Designing a minibinder against an Actinoplanes ester cyclase

The most distinctive residue at this site is an arginine on one of the target's strands, holding a positive charge beside a patch of phenylalanine, leucine and methionine. The target is an ester cyclase from Actinoplanes, possibly just one domain of it, and the binder is a helical protein of 68 residues. All structures and binding outcomes here are computed, not measured.

Target sequence: MSIEAFTQLFDEVFTKGDLDAADRLVAAEIVDHQFAPDGSPGRVLTREQFKQFVRMLRAGLPDLRYSVEDATQDGDKVWIRVRARGTDTGTGQFGHPPTGRPVSIDVIDVARFVDGRMVEHWGVPDRFSVLQQVGHHA

Starting binder: SEAVERFKKEFLEISKEKTQDSFFEVIDLANEFEADDSLSEEEKDEVQKLFERLPFIELPEYALYSSF

This is the structural model for those sequences.
């Protein structure tokens, strides 16, 4: 089931940092629409670029962890709501020095799977709430 | 180290334009250093740790491209 594959991606790759699991769970190239928020064509990412984003995210939030809150599958697409949690104690992921403050947000993700590997991704993290939680008062 | 200084130079050159494209070029640069068999494992680790920190410290505009 592709729900299980998406869950493993959050548990093994993001939460545990087992980047080698991405070789099983992520295609060699994916189309990622999270990098095209204006509705332009999604950006092609290699699996190695994907792994670097995971490393960067975990470097900013060394205790990063995800929990699956809800998921459904419609055809080859999985729709998932995850809660991303961590503490801003790493590299200063949010454009300023680390604040030491906790982060907890919903992320809505959609991924298309072929043969158990993600080939296409849409993601909507609640970045506004992250900025409020780390004390950004624009 | 020499590897760290080479990475910094290339990072600054790539990052003259602070765009999503240049951010992905920096990611590719980090992966090139990781794959460079002429570098020791210590040198590769130093570069990787620098890469994870450098874009957000030097060019906070890149924080817009981080992913959850």
């Amino acid at each position: 089931m592709s729900i299980e594959a998406f869950t493993q991606l959050f548990d093994e790759v993001f939460t545990k940092g087992d980047l080698d699991a991405a070789d099983r769970l992520v295609a060699a190239e994916i189309v990622d629409h999270q990098f095209a928020p204006d509705g332009s064509p999604g950006r092609v990412l290699t699996r190695e670029q994907f792994k670097q984003f995971v490393r960067m995210l975990r470097a900013g939030l060394p205790d990063l962890r995800y929990s699956v809150e809800d998921a459904t599958q419609d055809g080859d697409k999985v729709w998932i709501r995850v809660r991303a949690r961590g503490t801003d104690t790493g590299t200063g992921q949010f454009g300023h020095p680390p604040t030491g403050r906790p982060v907890s947000i919903d992320v809505i993700d959609v991924a298309r799977f072929v043969d158990g590997r993600m080939v296409e991704h849409w993601g909507v993290p609640d970045r506004f709430s992250v900025l409020q939680q780390v004390g950004h008062h624009a | 180290s020499e590897a760290v200084e080479r990475f910094k130079k290339e990072f600054l050159e790539i990052s003259k334009e602070k765009t999503q494209d240049s951010f992905f070029e920096v990611i590719d640069l980090a992966n090139e250093f990781e794959a460079d068999d002429s570098l020791s494992e210590e040198e590769k680790d130093e570069v990787q740790k620098l890469f994870e920190r450098l874009p957000f410290i030097e060019l906070p505009e890149y924080a817009l491209y981080s992913s959850f």

That arginine is the target's R43, and the binder meets it with Q20 and D21 on its second helix. Further along, binder F23, F24 and I27 cover target F53, while the third helix crosses target R55 and M56. The binder's terminal F68 sits in a hydrophobic pocket lined by target L57, L61, A84, F94, I105, P125 and V130.

Substitutions always refer to the binder. Each round is built on, and compared with, the current lead, which begins as the starting design.

Round 1 is N31→Q + P60→M + L64→Q + Y65→F, and it comes out far behind in the prediction. Binder N31 hydrogen-bonds to target Q52 and the backbone of target E48, whereas the longer glutamine only rests against them. The methionine gives up proline's contact with target G95, and binder F24 and I27 come off target F53. Any of these losses could contribute.

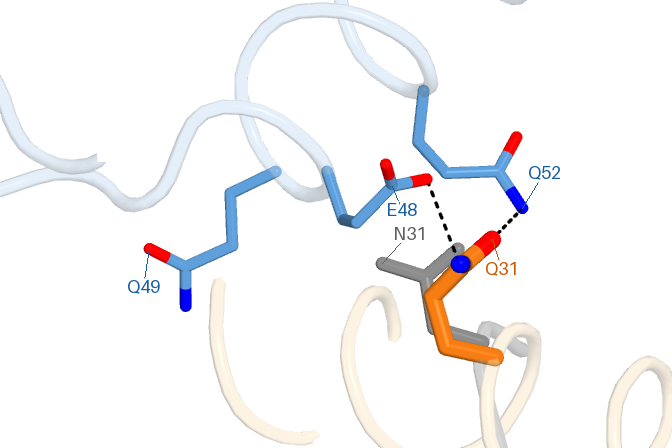
N31→Q near target E48, Q49 and Q52, with the old side chain gray, the new one orange and the target's residues blue. Here and below, any dashes link polar atoms that lie close in one sampled model; the text follows the consensus of the predictions, so the two can differ.

Round 2, F24→W + I27→D + D28→S + F56→E, ranks much lower. No reliable complex emerges, so the new contacts are unknown. The original I27 and F56 lie against target F53 and M56 respectively, and putting carboxylates on such nonpolar surfaces is a plausible cost.

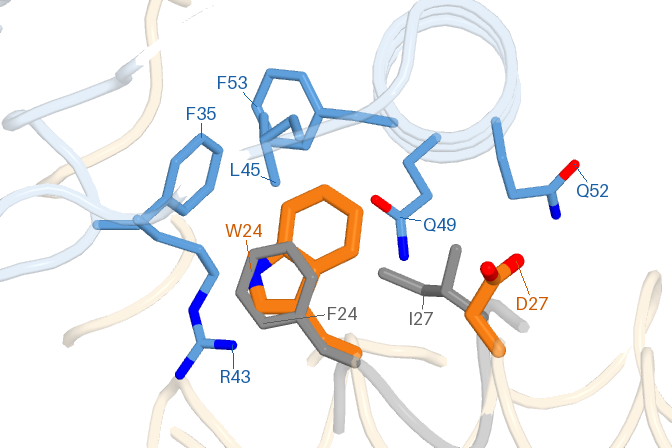
F24→W and I27→D beside target F35, R43, L45, Q49, Q52 and F53.

Round 3 tests S67→V alone, and predicted binding is about the same. The serine only grazes the target, while valine settles against target F53. Meanwhile binder P60 leaves target G95, perhaps cancelling the gain. The starting design stays the current lead.

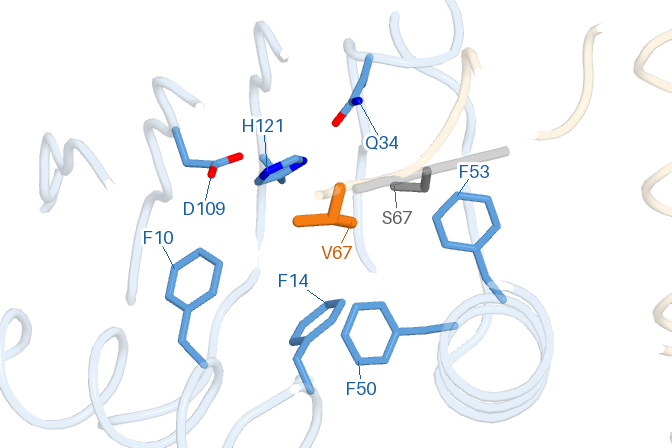
S67→V near target Q34, F50 and F53, with the old binder laid onto the new pose.

With Q20→E in round 4, predicted binding is weaker. Glutamine hydrogen-bonds to target R43 and the backbone of target F35. Glutamate forms a salt bridge with R43 but, having no amide to donate from, drops the backbone bond. Binder F24 also loses target Q49. In this setting the charge pair apparently does not cover the losses.

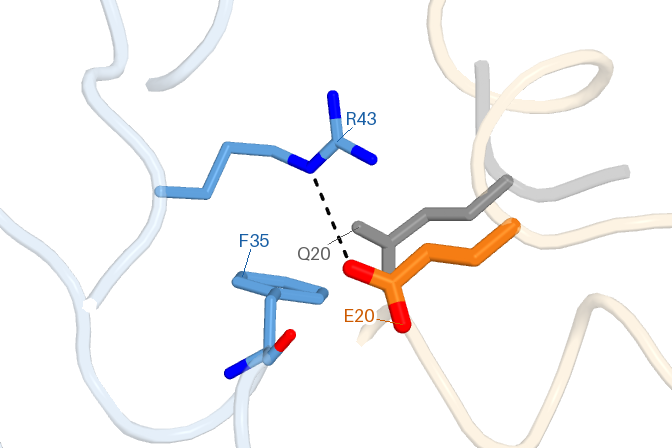
Q20→E with target F35 and R43.

Round 5 combines Q20→E + A35→D + F56→K + S67→L and ranks far lower. The pose shifts. The leucine reaches target F94 and I105, and the lysine hydrogen-bonds to target T91, but the glutamate has no stable partner and binder F24 slips off target Q49 and F53. Position 35 stays out of contact. New contacts at one end seem to come at the other end's expense.

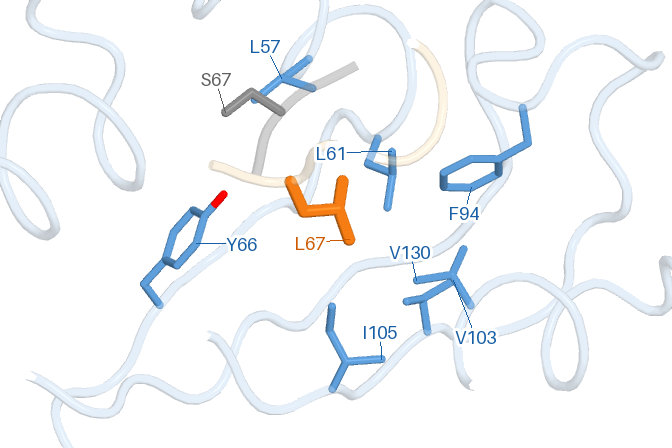
S67→L near target Y66, F94 and I105, with the old binder superimposed on the new pose.

Predicted binding is much weaker in round 6, with Q48→T + R53→K + P60→M + F68→L. The pose moves again. Leucine still enters the pocket but misses target A84, I105 and P125, which the larger ring reaches. The threonine loses target Q52 and R55, and the lysine loses target T91. The methionine's new hold on target M56 and Q93 does not rescue the set.

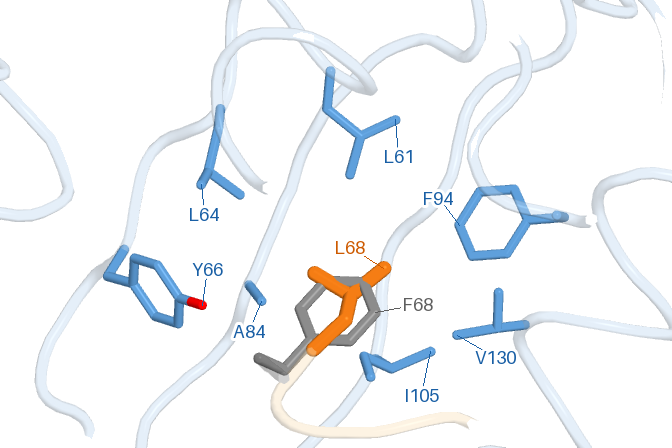
F68→L among target L61, A84, F94, I105 and V130.

Round 7, F23→W + F51→V, comes out behind in the prediction. Both new side chains keep their partners, target F53 and M56 for the tryptophan and Q52 and M56 for the valine. The losses lie elsewhere, including binder A63 against target F94, so resizing these two may subtly alter how the helices sit.

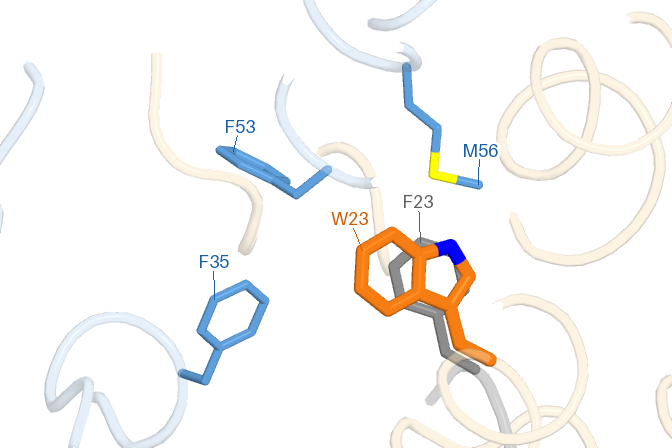
F23→W beside target F35, F53 and M56.

For round 8 the substitutions are D28→Q + Y65→V, and the variant ranks much lower. Binder D28 hydrogen-bonds to target Q49, which glutamine merely brushes. Neither tyrosine nor valine makes much contact at position 65. Nearby binder F24 also loses target Q49, so I suspect the aspartate, though it is not tested alone.

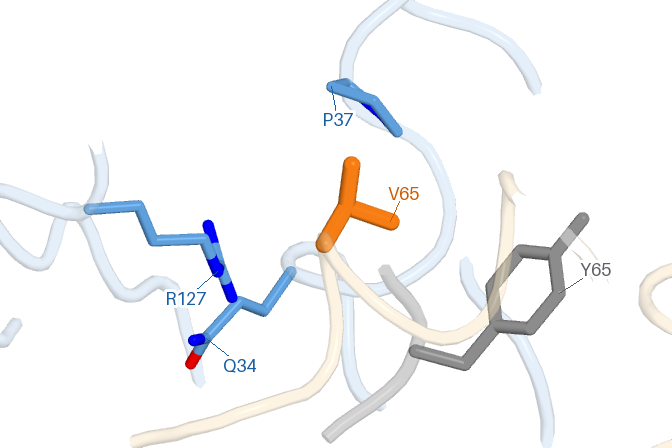
Y65→V near target Q34, P37 and R127, with the old binder laid onto the new pose.

In round 9, F24→P + N31→D leaves the design far behind in the prediction, with no trustworthy pose. Proline removes a ring that spans target F35, R43, L45, Q49 and F53, and it tends to disrupt helices. Aspartate would also put a negative charge next to target E48.

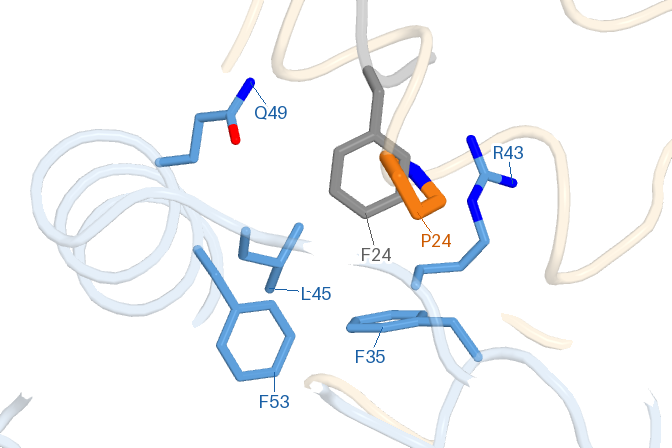
F24→P facing target F35, R43, L45, Q49 and F53.

Round 10 makes E34→R + I57→E + Y65→F + F68→K, and it ranks lower. The binder adopts a different pose, in which the glutamate forms a salt bridge with target R55 and the other new residues make little or no contact. The lysine is out of the pocket altogether, as one would expect of a charge offered a greasy cavity.

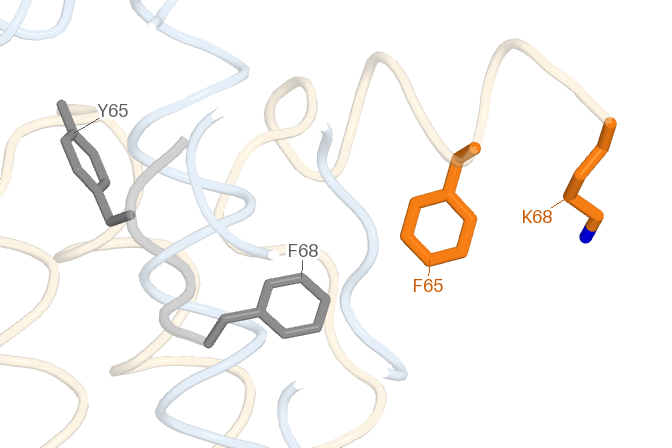
F68→K and Y65→F, with the old binder laid onto the new pose and no target residue close enough to draw.

Round 11, F24→H + I27→V + A30→S + L64→F, gives far weaker predicted binding. The complex is too uncertain to read contacts from. Histidine is smaller and more polar than phenylalanine and may suit the patch around target F35 and L45 poorly, but the substitutions cannot be separated.

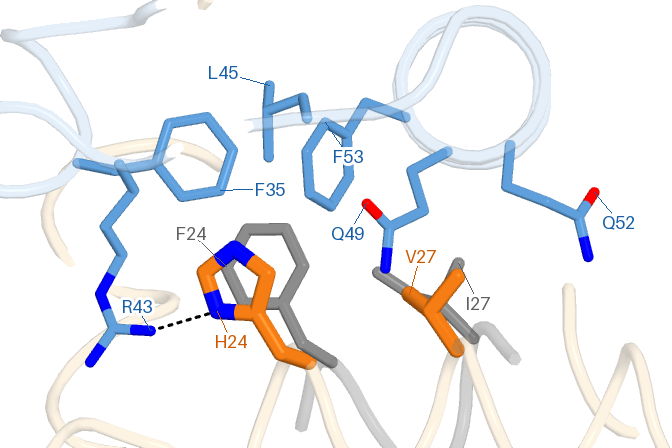
F24→H and I27→V near target F35, L45, Q49, Q52 and F53.

Round 12 is Q20→V by itself, which ranks far lower. Valine touches target R43 but cannot hydrogen-bond to it or to the backbone of target F35. Distant contacts loosen too, including binder F68 against target P125. This suggests that position 20 needs a polar group with enough reach to engage the arginine.

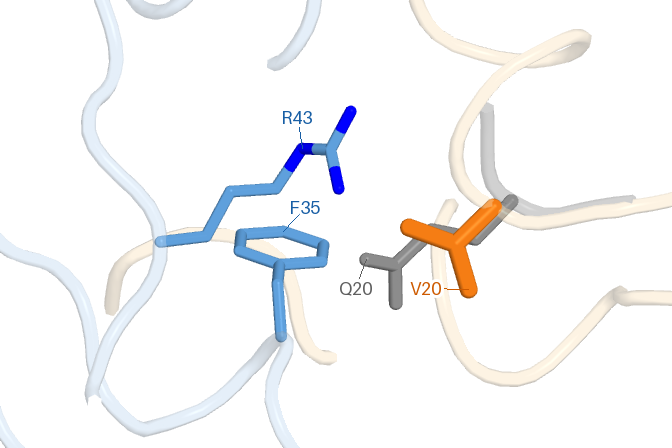
Q20→V with target F35 and R43.

Round 13 pairs P55→V + Y65→K and comes out ahead in the prediction. The proline has no steady partner, whereas valine lies against target M56. Position 65 goes from skimming target F35 and F53 to making a backbone hydrogen bond with target R127. Binder L64 and S66 gain target F94 and F53 respectively, while binder R53, P60 and A63 lose contacts. The binder's C-terminal stretch appears to reseat, though either substitution could be responsible. This becomes the current lead.

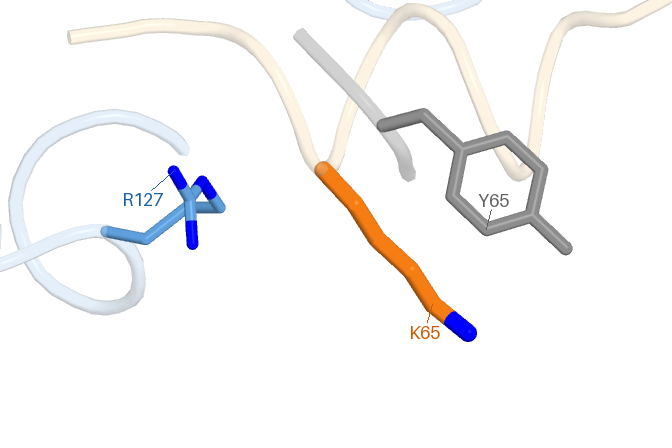
Y65→K beside target R127.

In round 14, E2→D + E34→D + V55→P + K65→Y ranks lower. Restoring proline and tyrosine undoes their replacements' contacts with target M56 and R127, and the gains at binder L64 and S66 go too. The current lead's E34 has a salt bridge to target R55 that aspartate misses here, while position 2 is off the interface. The result supports keeping binder V55 and K65 as a pair.

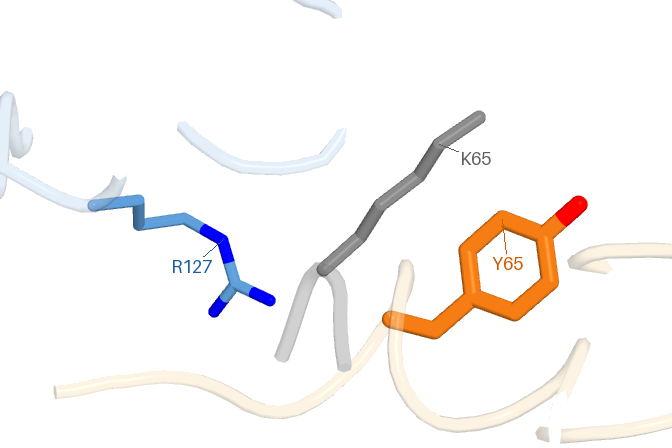
K65→Y beside target R127.

Round 15 applies Q20→E to the current lead, and predicted binding is stronger. Once more, hydrogen bonds to target R43 and the F35 backbone are traded for a salt bridge with R43. Unlike in round 4, binder F24 keeps its contacts, which may explain the reversal. The same substitution can go either way depending on the rest of the binder. E20 is carried forward.

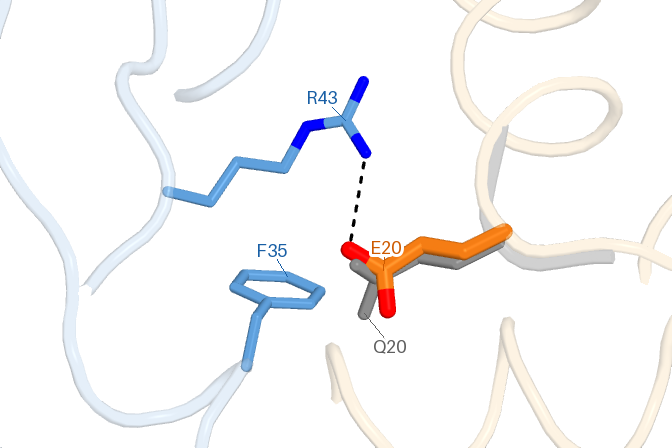
Q20→E next to target F35 and R43.

Round 16 brings E20→H + F23→L + K65→H + F68→R, and the variant comes out behind in the prediction. Histidine 20 loses the salt bridge to target R43, the leucine no longer reaches target M56, and position 65 loses its backbone bonds to target Q34 and R127. The arginine abandons the pocket for target F14 and a salt bridge with target D32, apparently a poor exchange.

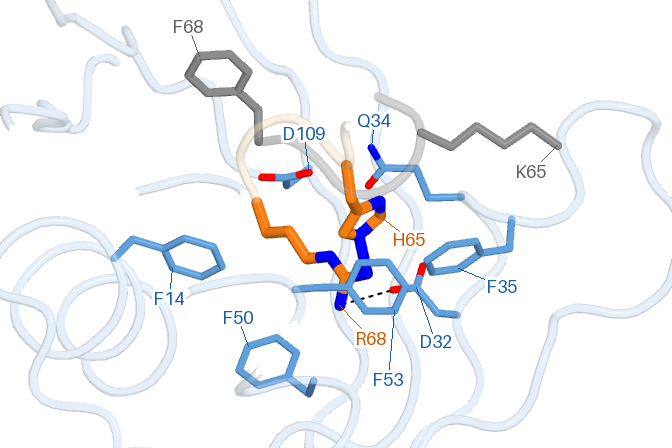
F68→R and K65→H near target F14, D32, Q34 and F35, with the old binder overlaid on the new pose.

With F24→W + I57→S in round 17, predicted binding is weaker. Tryptophan keeps most of phenylalanine's partners but loses target F53, and the salt bridges from binder D21 to target R43 and binder E34 to target R55 break. Position 57 hardly meets the target either way, so the bulkier ring displacing its helix is the likelier cause.

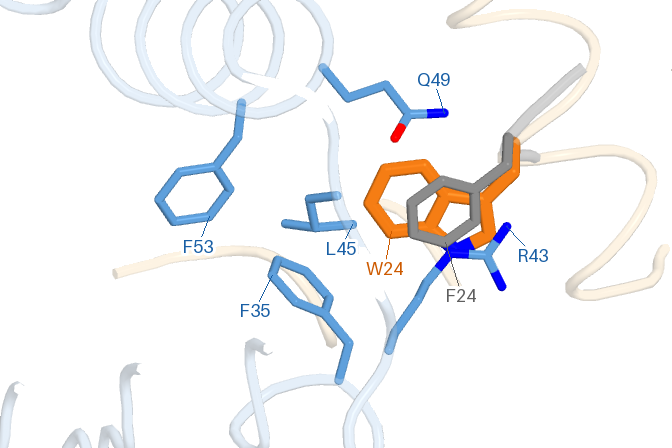
F24→W among target F35, R43, L45, Q49 and F53.

Round 18, I27→V + E34→D + F56→L + S66→A, ranks higher. Valine keeps target Q49, Q52 and F53, aspartate keeps the salt bridge to target R55, and alanine keeps target F35 and F53. Leucine holds target T91 and Q93 but gives up M56, as does binder V55. The contacts do not explain the gain, although slightly smaller side chains may fit more comfortably. All four go into the current lead.

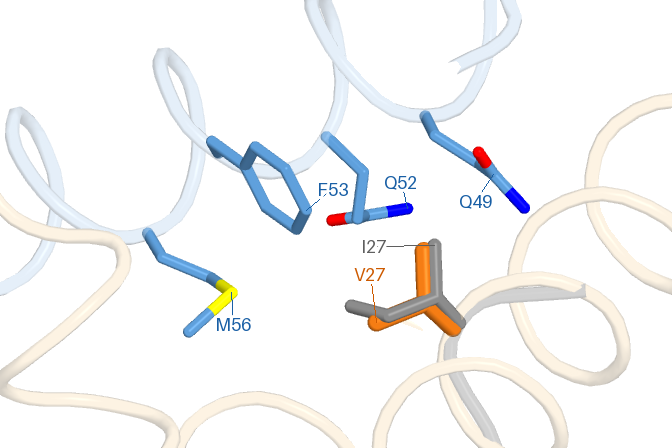
I27→V beside target Q49, Q52, F53 and M56.

Round 19 is D21→W + D34→Q + A66→E + F68→W, and it falls far behind in the prediction. No dependable pose is found. The set removes the charges paired with target R43 and R55, puts an acid where alanine meets target F35 and F53, and may overfill the pocket.

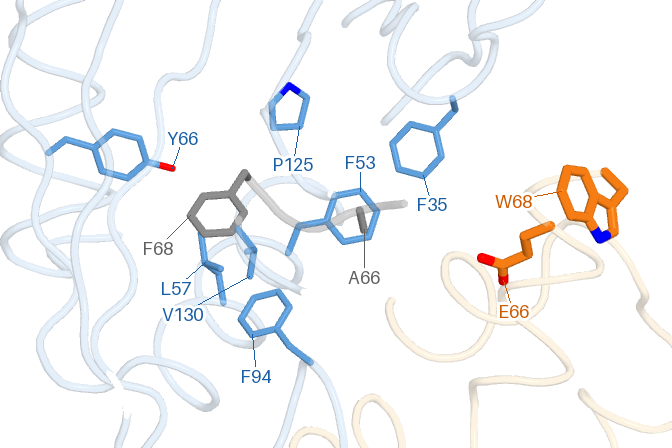
F68→W and A66→E near target F35, F53, L57, F94 and V130, with the variant laid onto the earlier design's pose.

The best design overall is the one from round 18, carrying Q20→E + I27→V + E34→D + P55→V + F56→L + Y65→K + S66→A. It ranks far higher than the start, and its interface is predicted with confidence.

Final binder: SEAVERFKKEFLEISKEKTEDSFFEVVDLANEFDADDSLSEEEKDEVQKLFERLVLIELPEYALKASF

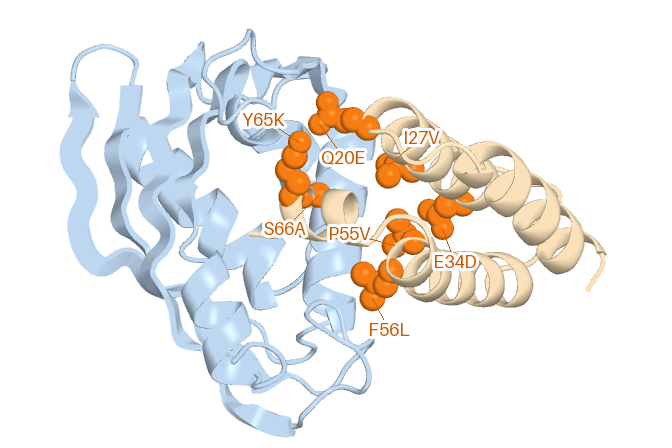
The final complex, with the target pale blue, the binder pale orange and the side chains that differ from the start as orange spheres.

For this target, the predictions favor two phenylalanine anchors: binder F24 on the patch around target F35, L45 and F53, and binder F68 in the pocket around target L57, F94 and I105. Every variant replacing either ranks lower, though always with other substitutions present. Between them, the favored design keeps binder F23 and F51 on target M56, with compact nonpolar residues at binder positions 27, 56 and 66.

Around that core, the predictions favor acids at binder positions 21 and 34 facing target R43 and R55, and short hydrogen-bonding side chains, binder D28 and N31, facing target Q49 and Q52. Binder position 20 does best with a long polar residue, and glutamate is preferred only once V55 and K65 are present and the fourth helix has reseated against target R127. They argue against charges on the hydrophobic surfaces, tryptophan at the anchors, valine at position 20, and new contacts that pull the second helix off target F53.